Student: The target is the YcgL domain-containing protein M911_01360, from Gammaproteobacteria: MQCYVYRSSRRQDTYVYLPAKDDFSNIPQALLNVFGTPEFALEFVLSPDRRLAREDPSQVLANLKNQGFHLQMPPENDRPA

The starting binder is a nanobody, numbered sequentially along its chain: QVQLQESGGGTVQPGGSLKLSCSAAPELFRRLKTMGWFRQAPGQEREFVAGIVELVDDSYYADSVKGRFTISRDNAMNAVYLQMNSVKAEDTAVYYCAAARNPSYSRSASSFDYWGQGTQVTVSS

A model of the two together, with the target as the first chain:
């Protein structure tokens, strides 16, 4: 499954994954307000056995299928100062 | 002030192997989402060699080094490595570690915010 990753312009280490490039229509407006203007970072092929640095690939796939995006927050130990 | 520290440079014979290391303080390293290596031979522009994108655990290479060089990242050691195999005379250069806070598959030096001072690799018979 092709996956498109966008960086938050307002929050460090905060990303959203999309199943279609530039399709933010499924993201709640309140979330977009906090997230800021999405900045495209990269695209890649996601599968259940694809390793990601922090996220569970199966959970990302499920979120993309069920809600049309996946939000990745920074780890609590790496929260912005 | 240098925030990335390269090591492992030296002289190696054609066909040989060498491993370069690049490290940073733990607090900086945890924020670096793209790391890579560039090189510059005398009289040439700095060129991309290899990169690794932490977010998606993926690496990418210049065509000239594919199959011979391997980049890896070790979060426990706060380091990135470049394993250089089957080296050629054309690989002789100063090798620079580079890093960025943003994940990307960029091959452009302007996308990287942090740089080491460089380590010399010389391939000679």
């Amino acid at each position: 499954m092709q996956c498109y990753v966008y960086r938050s312009s307002r929050r460090q280490d905060t990303y959203v994954y999309l199943p279609a490039k530039d399709d933010f229509s499924n993201i709640p407006q309140a979330l977009l307000n906090v997230f800021g203007t999405p900045e495209f970072a990269l695209e890649f092929v996601l599968s259940p056995d694809r390793r990601l640095a922090r996220e569970d690939p199966s959970q990302v796939l499920a979120n993309l299928k069920n809600q049309g995006f996946h939000l990745q927050m920074p780890p609590e130990n790496d929260r912005p100062a | 002030q240098v925030q990335l520290q390269e090591s492992g440079g030296g002289t190696v014979q054609p066909g040989g192997s060498l491993k370069l290391s690049c490290s940073a303080a733990p607090e900086l390293f945890r924020r670096l989402k793209t790391m890579g290596w560039f090189r510059q031979a005398p009289g040439q522009e700095r060129e991309f060699v290899a990169g690794i994108v932490e977010l998606v655990d993926d690496s990418y290479y210049a065509d000239s080094v594919k199959g011979r060089f391997t980049i890896s990242r070790d979060n426990a050691m706060n380091a990135v490595y470049l394993q250089m195999n089957s080296v050629k005379a054309e690989d002789t250069a100063v090798y620079y570690c580079a890093a960025a806070r943003n994940p990307s598959y960029s091959r452009s030096a302007s996308s990287f915010d942090y740089w080491g001072q460089g380590t010399q690799v010389t391939v000679s018979s």

How does it sit?

Tutor: All structures and binding outcomes here are predictions, with no measurements behind them. In the binder's CDR2, Leu55 rests on target Tyr15 and shares a backbone hydrogen bond with target Ala53, which binder Glu54 also touches. Binder Val56 meets target Leu42, Phe44 and Leu52, and binder Asp58 forms a salt bridge with target Arg50. In CDR3, Asn102, Pro103 and Tyr105 lie against target Arg7, Tyr15 and Leu42, respectively. CDR1 adds polar contacts to target Gln12 and Asp13.

Student: How would binding shift if the binder took on L55Y?

Tutor: It would likely weaken sharply. Leucine fits against target Tyr15, whereas the mutant cannot be placed reliably. A rigid ring may be too bulky here.

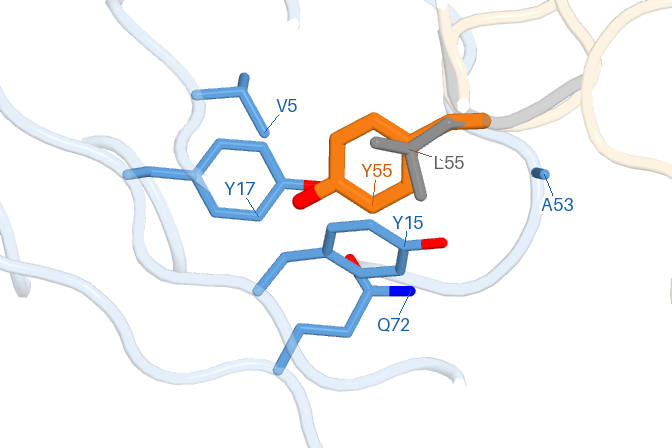
L55Y laid onto the earlier pose near target Tyr15 and Ala53, with the old side chain gray, the new orange and target residues blue. Only one of the repeated predictions is pictured each time, with dashes for its possible hydrogen bonds; the discussion ignores those that don't recur across predictions.

Student: Does L55I+S104D bind less or more avidly than the working design?

Tutor: Less avidly, by prediction. Binder Ile55 keeps leucine's contacts, and Asp104, like serine, only grazes target Ala41 and Leu42. The contacts don't explain the loss.

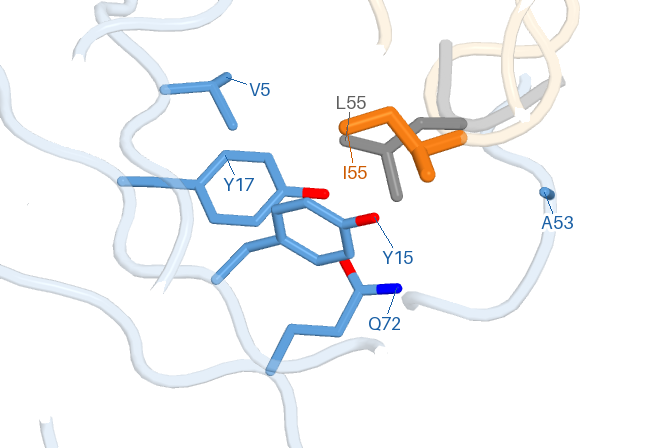
L55I beside target Val5, Tyr15 and Ala53.

Student: Does L55M make the binder stickier?

Tutor: Yes, it is predicted to be stickier, and it becomes the working design. Binder Met55 keeps the contacts with target Tyr15 and Ala53 and also reaches target Val5, although binder Val56 loses target Leu42 and Leu52. A long, flexible hydrophobic chain may suit this patch better than a branch or a ring.

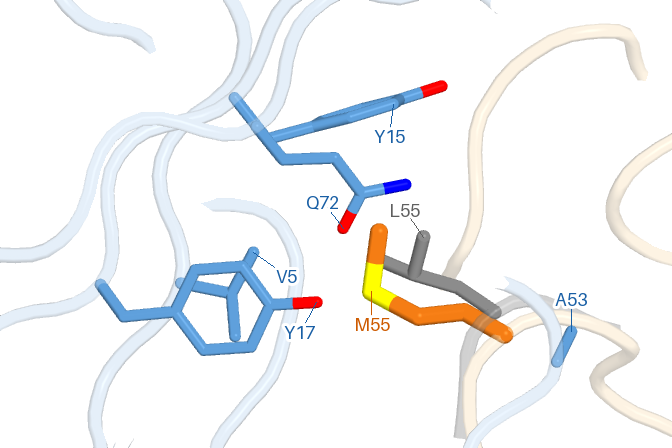
L55M beside target Val5, Tyr15 and Ala53.

Student: What is the expected outcome of V53S?

Tutor: Likely impaired binding relative to the working design. Both valine and serine merely brush target Leu42, so direct contacts give no clear reason. Valine might help support the CDR2 loop.

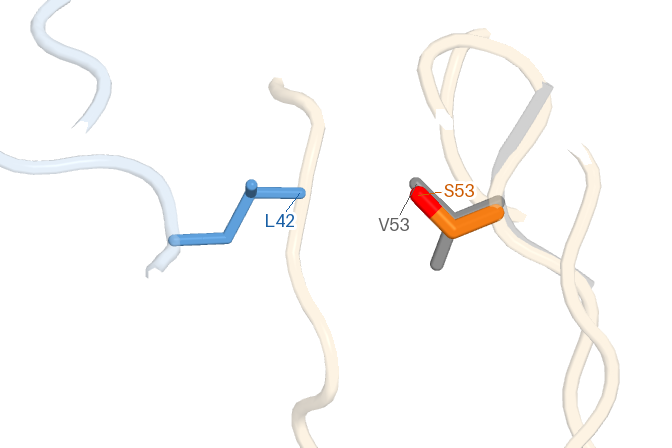
V53S near target Leu42.

Student: How would binding shift with M55I+D58E?

Tutor: It would probably weaken greatly. Binder Ile55 loses methionine's contact with target Val5, while binder Glu58 forms a salt bridge with target Arg50, which aspartate hardly reaches in the working design. The lost packing may outweigh the new charge pair, but the two effects cannot be separated.

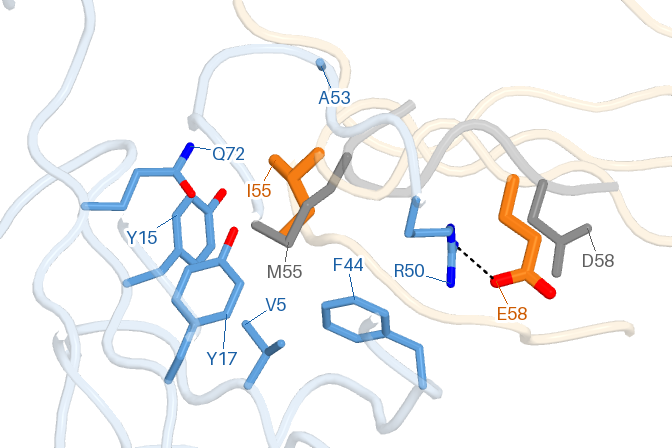
M55I+D58E with target Val5, Tyr15 and Arg50.

Student: Would S104Y+Y105E bind less or more avidly?

Tutor: Far less avidly, the prediction says, with no dependable bound arrangement. Binder Tyr105 normally covers target Leu42, and a charged glutamate is a poor partner for leucine. The added bulk at binder position 104 could also contribute.

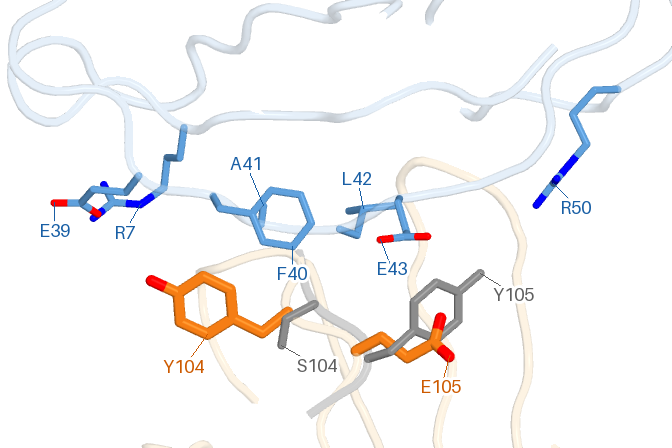
S104Y+Y105E near target Ala41, Leu42 and Glu43.

Student: Does A100G+N102H make it stickier?

Tutor: Yes, it is modelled as stickier, and both edits join the working design. Binder position 100 has no lasting target contact either way. Binder His102 still lies against target Arg7 but lacks asparagine's hydrogen bond, and binder Val56 regains target Leu52. Histidine's ring may suit arginine's flat end, or glycine may let the loop settle; neither edit is tested alone.

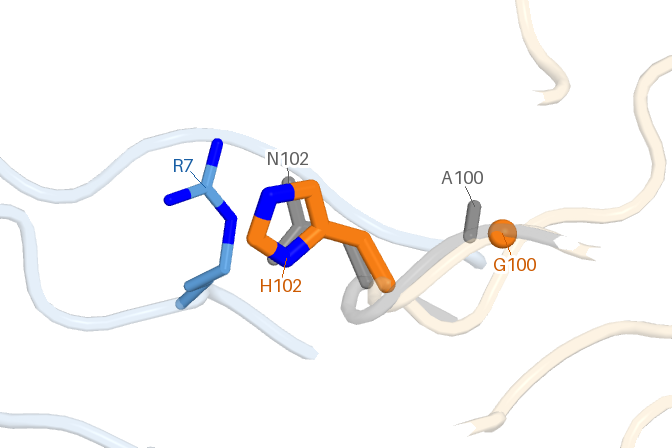
A100G+N102H with target Arg7.

Student: What should I expect from D57G+S59T?

Tutor: Likely much poorer binding. In the working design, binder Asp57 leans on target Arg51 and forms a salt bridge with it, and glycine gives up both. Binder position 59 has no steady contact before or after, so the missing side chain at 57 is the likelier cause.

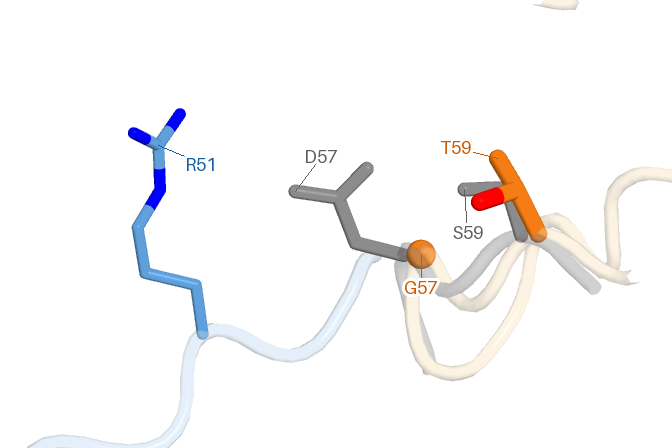
D57G+S59T near target Arg51.

Student: How would binding respond to D58E+S104P?

Tutor: It would likely fall steeply. Binder Asp58 pairs with target Arg50 in the working design, and binder Ser104 skims target Ala41 and Leu42. The mutant has no trustworthy pose. Proline could distort CDR3, or the longer acid could fit badly.

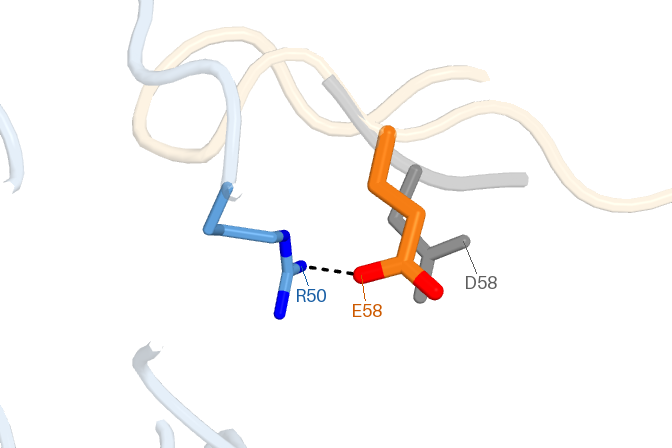
D58E near target Arg50.

Student: Is E54I+S104W a less or more avid binder?

Tutor: It is computed to be far less avid. It replaces binder Glu54, which sits against target Ala53, and puts a large ring at the edge of the interface. Its placement is too uncertain to show which edit does the harm.

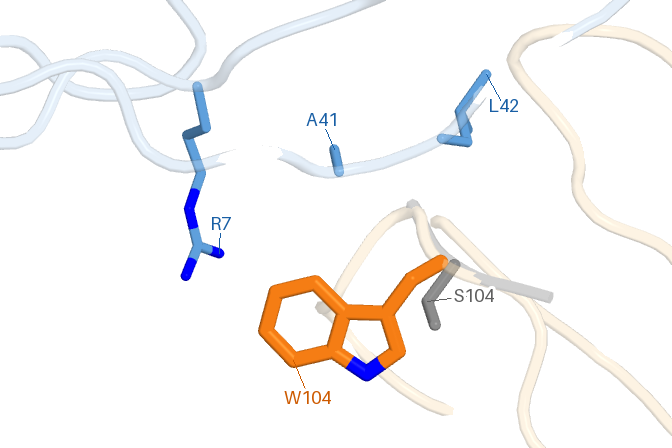
S104W near target Arg7, Ala41 and Leu42.

Student: Is the H102R mutant stickier?

Tutor: No, it is predicted to be less sticky. Binder Arg102 keeps histidine's packing against target Arg7 and gains a salt bridge with target Glu39, but it brings two positive charges together. Repulsion from Arg7 plausibly costs more than the bridge returns.

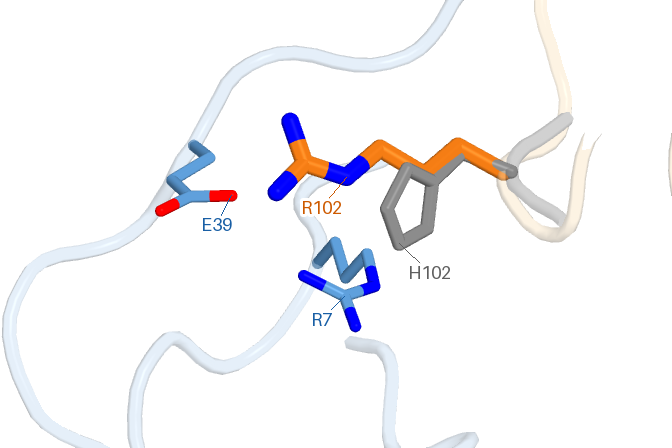
H102R with target Arg7 and Glu39.

Student: What is the expected outcome of D57I+S59T?

Tutor: Likely improved binding, and both edits enter the working design. Binder Ile57 gives up the salt bridge with target Arg51 but lies along target Arg51, Leu52 and Ala53. Binder Thr59 still makes no steady contact. The glycine mutant also carries Thr59, so the gap between these two mutants comes from position 57, where broad packing seems worth more than a charge pair.

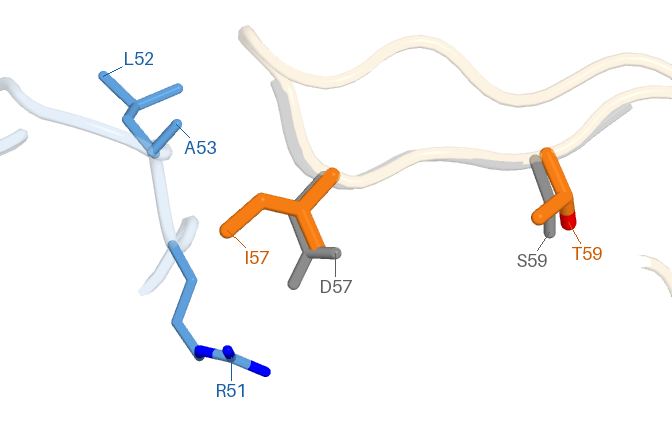
D57I+S59T with target Arg51, Leu52 and Ala53.

Student: How would binding shift with V56T?

Tutor: It would likely weaken. Binder Thr56 keeps valine's contact with target Phe44 and its backbone hydrogen bond to target Arg50, and polar contacts even appear elsewhere. The shapes are similar, so the cost may lie in putting a hydroxyl against a hydrophobic surface.

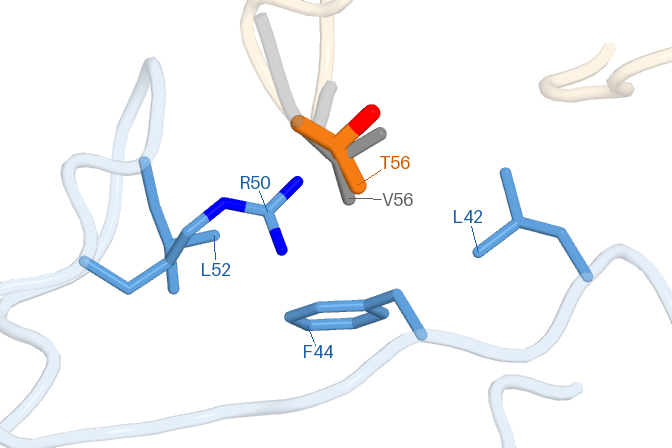
V56T among target Leu42, Phe44, Arg50 and Leu52.

Student: Does Y105F bind less or more avidly?

Tutor: Much less avidly, by prediction. Only a hydroxyl is removed, yet binder Phe105 no longer holds against target Leu42, and new salt bridges to target Asp13 and Arg54 don't compensate. The hydroxyl may help position the ring, though no hydrogen bond from it is evident.

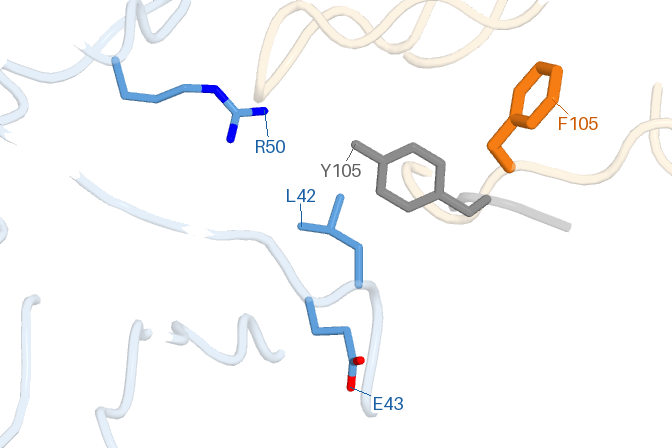
Y105F near target Leu42, Glu43 and Arg50.

Student: Does K33R+S104F make the binder stickier?

Tutor: No, it is modelled as about equally sticky, so the working design stays. Binder Arg33 gains a salt bridge with target Asp13 but, like lysine, sits near the positive target Arg54. Binder Phe104 only skirts target Ala41 and Leu42, which suggests that a ring can fit there without adding much.

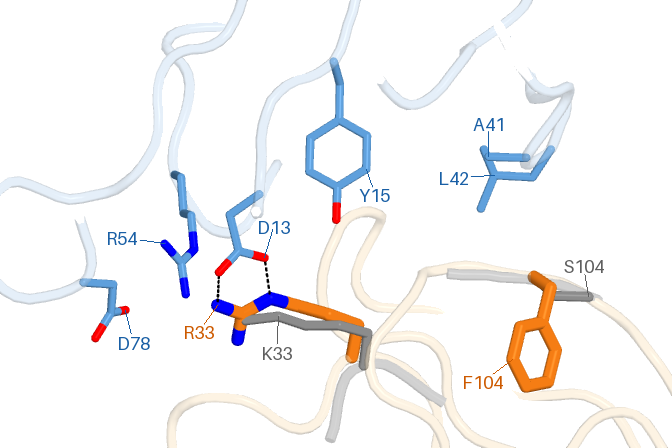
K33R+S104F with target Asp13, Ala41, Leu42 and Arg54.

Student: What is expected of I57T+S104A?

Tutor: Likely impaired binding. Binder Thr57 still touches target Arg51 and hydrogen-bonds to its backbone, but loses target Leu52 and Ala53. Binder Ala104 is as peripheral as serine, so reduced packing at 57 is the more plausible cause.

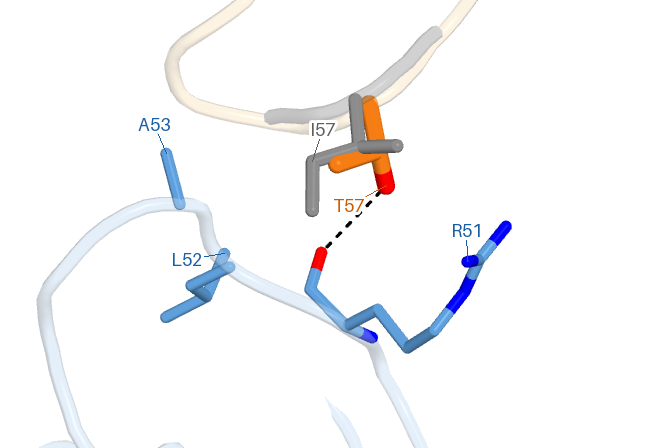
I57T with target Arg51, Leu52 and Ala53.

Student: How would binding change with P103G?

Tutor: It would probably weaken a great deal. Glycine loses proline's contact with target Tyr15, and binder His102 comes off target Arg7, although binder Ser104 picks up target Ala41. Proline's rigid ring probably both supplies packing and holds CDR3 in shape.

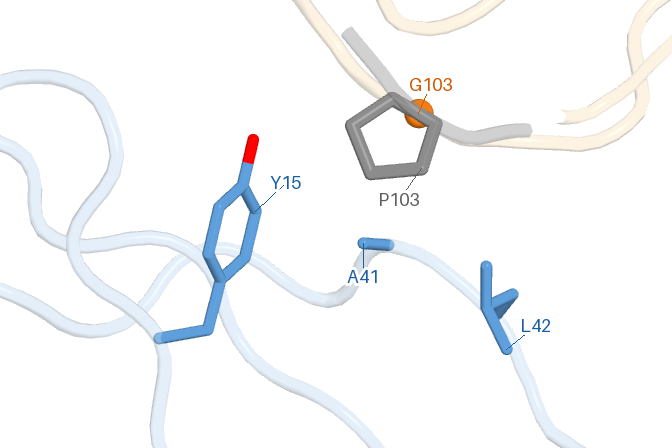
P103G near target Tyr15, Ala41 and Leu42.

Student: Which design is best overall?

Tutor: The one carrying L55M+D57I+S59T+A100G+N102H. It is predicted to bind far better than the start, with a confidently modelled interface: QVQLQESGGGTVQPGGSLKLSCSAAPELFRRLKTMGWFRQAPGQEREFVAGIVEMVIDTYYADSVKGRFTISRDNAMNAVYLQMNSVKAEDTAVYYCAAGRHPSYSRSASSFDYWGQGTQVTVSS

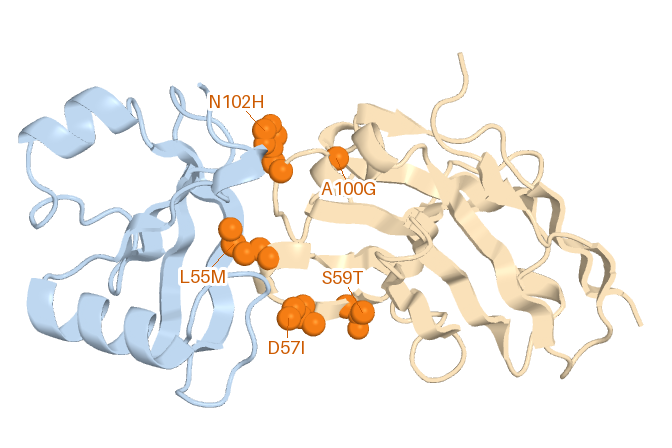
The final complex, with the target pale blue, the binder pale orange and side chains that differ from the start as orange spheres.

Student: What does this target want from a binder?

Tutor: The predictions favor a hydrophobic run in CDR2, anchored by backbone hydrogen bonds: flexible Met55 on target Val5 and Tyr15, nonpolar Val56 on target Phe44, and Ile57 along target Arg51 to Ala53. In CDR3 they favor His102, tested together with Gly100, against target Arg7, rigid Pro103 on target Tyr15, and Tyr105, hydroxyl included, on target Leu42.

On the binder, they argue against tyrosine at 55, small polar replacements for the valines at 53 and 56, glycine at 57 or 103, and arginine at 102. Extra salt bridges are no guarantee of better predicted binding, so the hydrophobic packing comes first.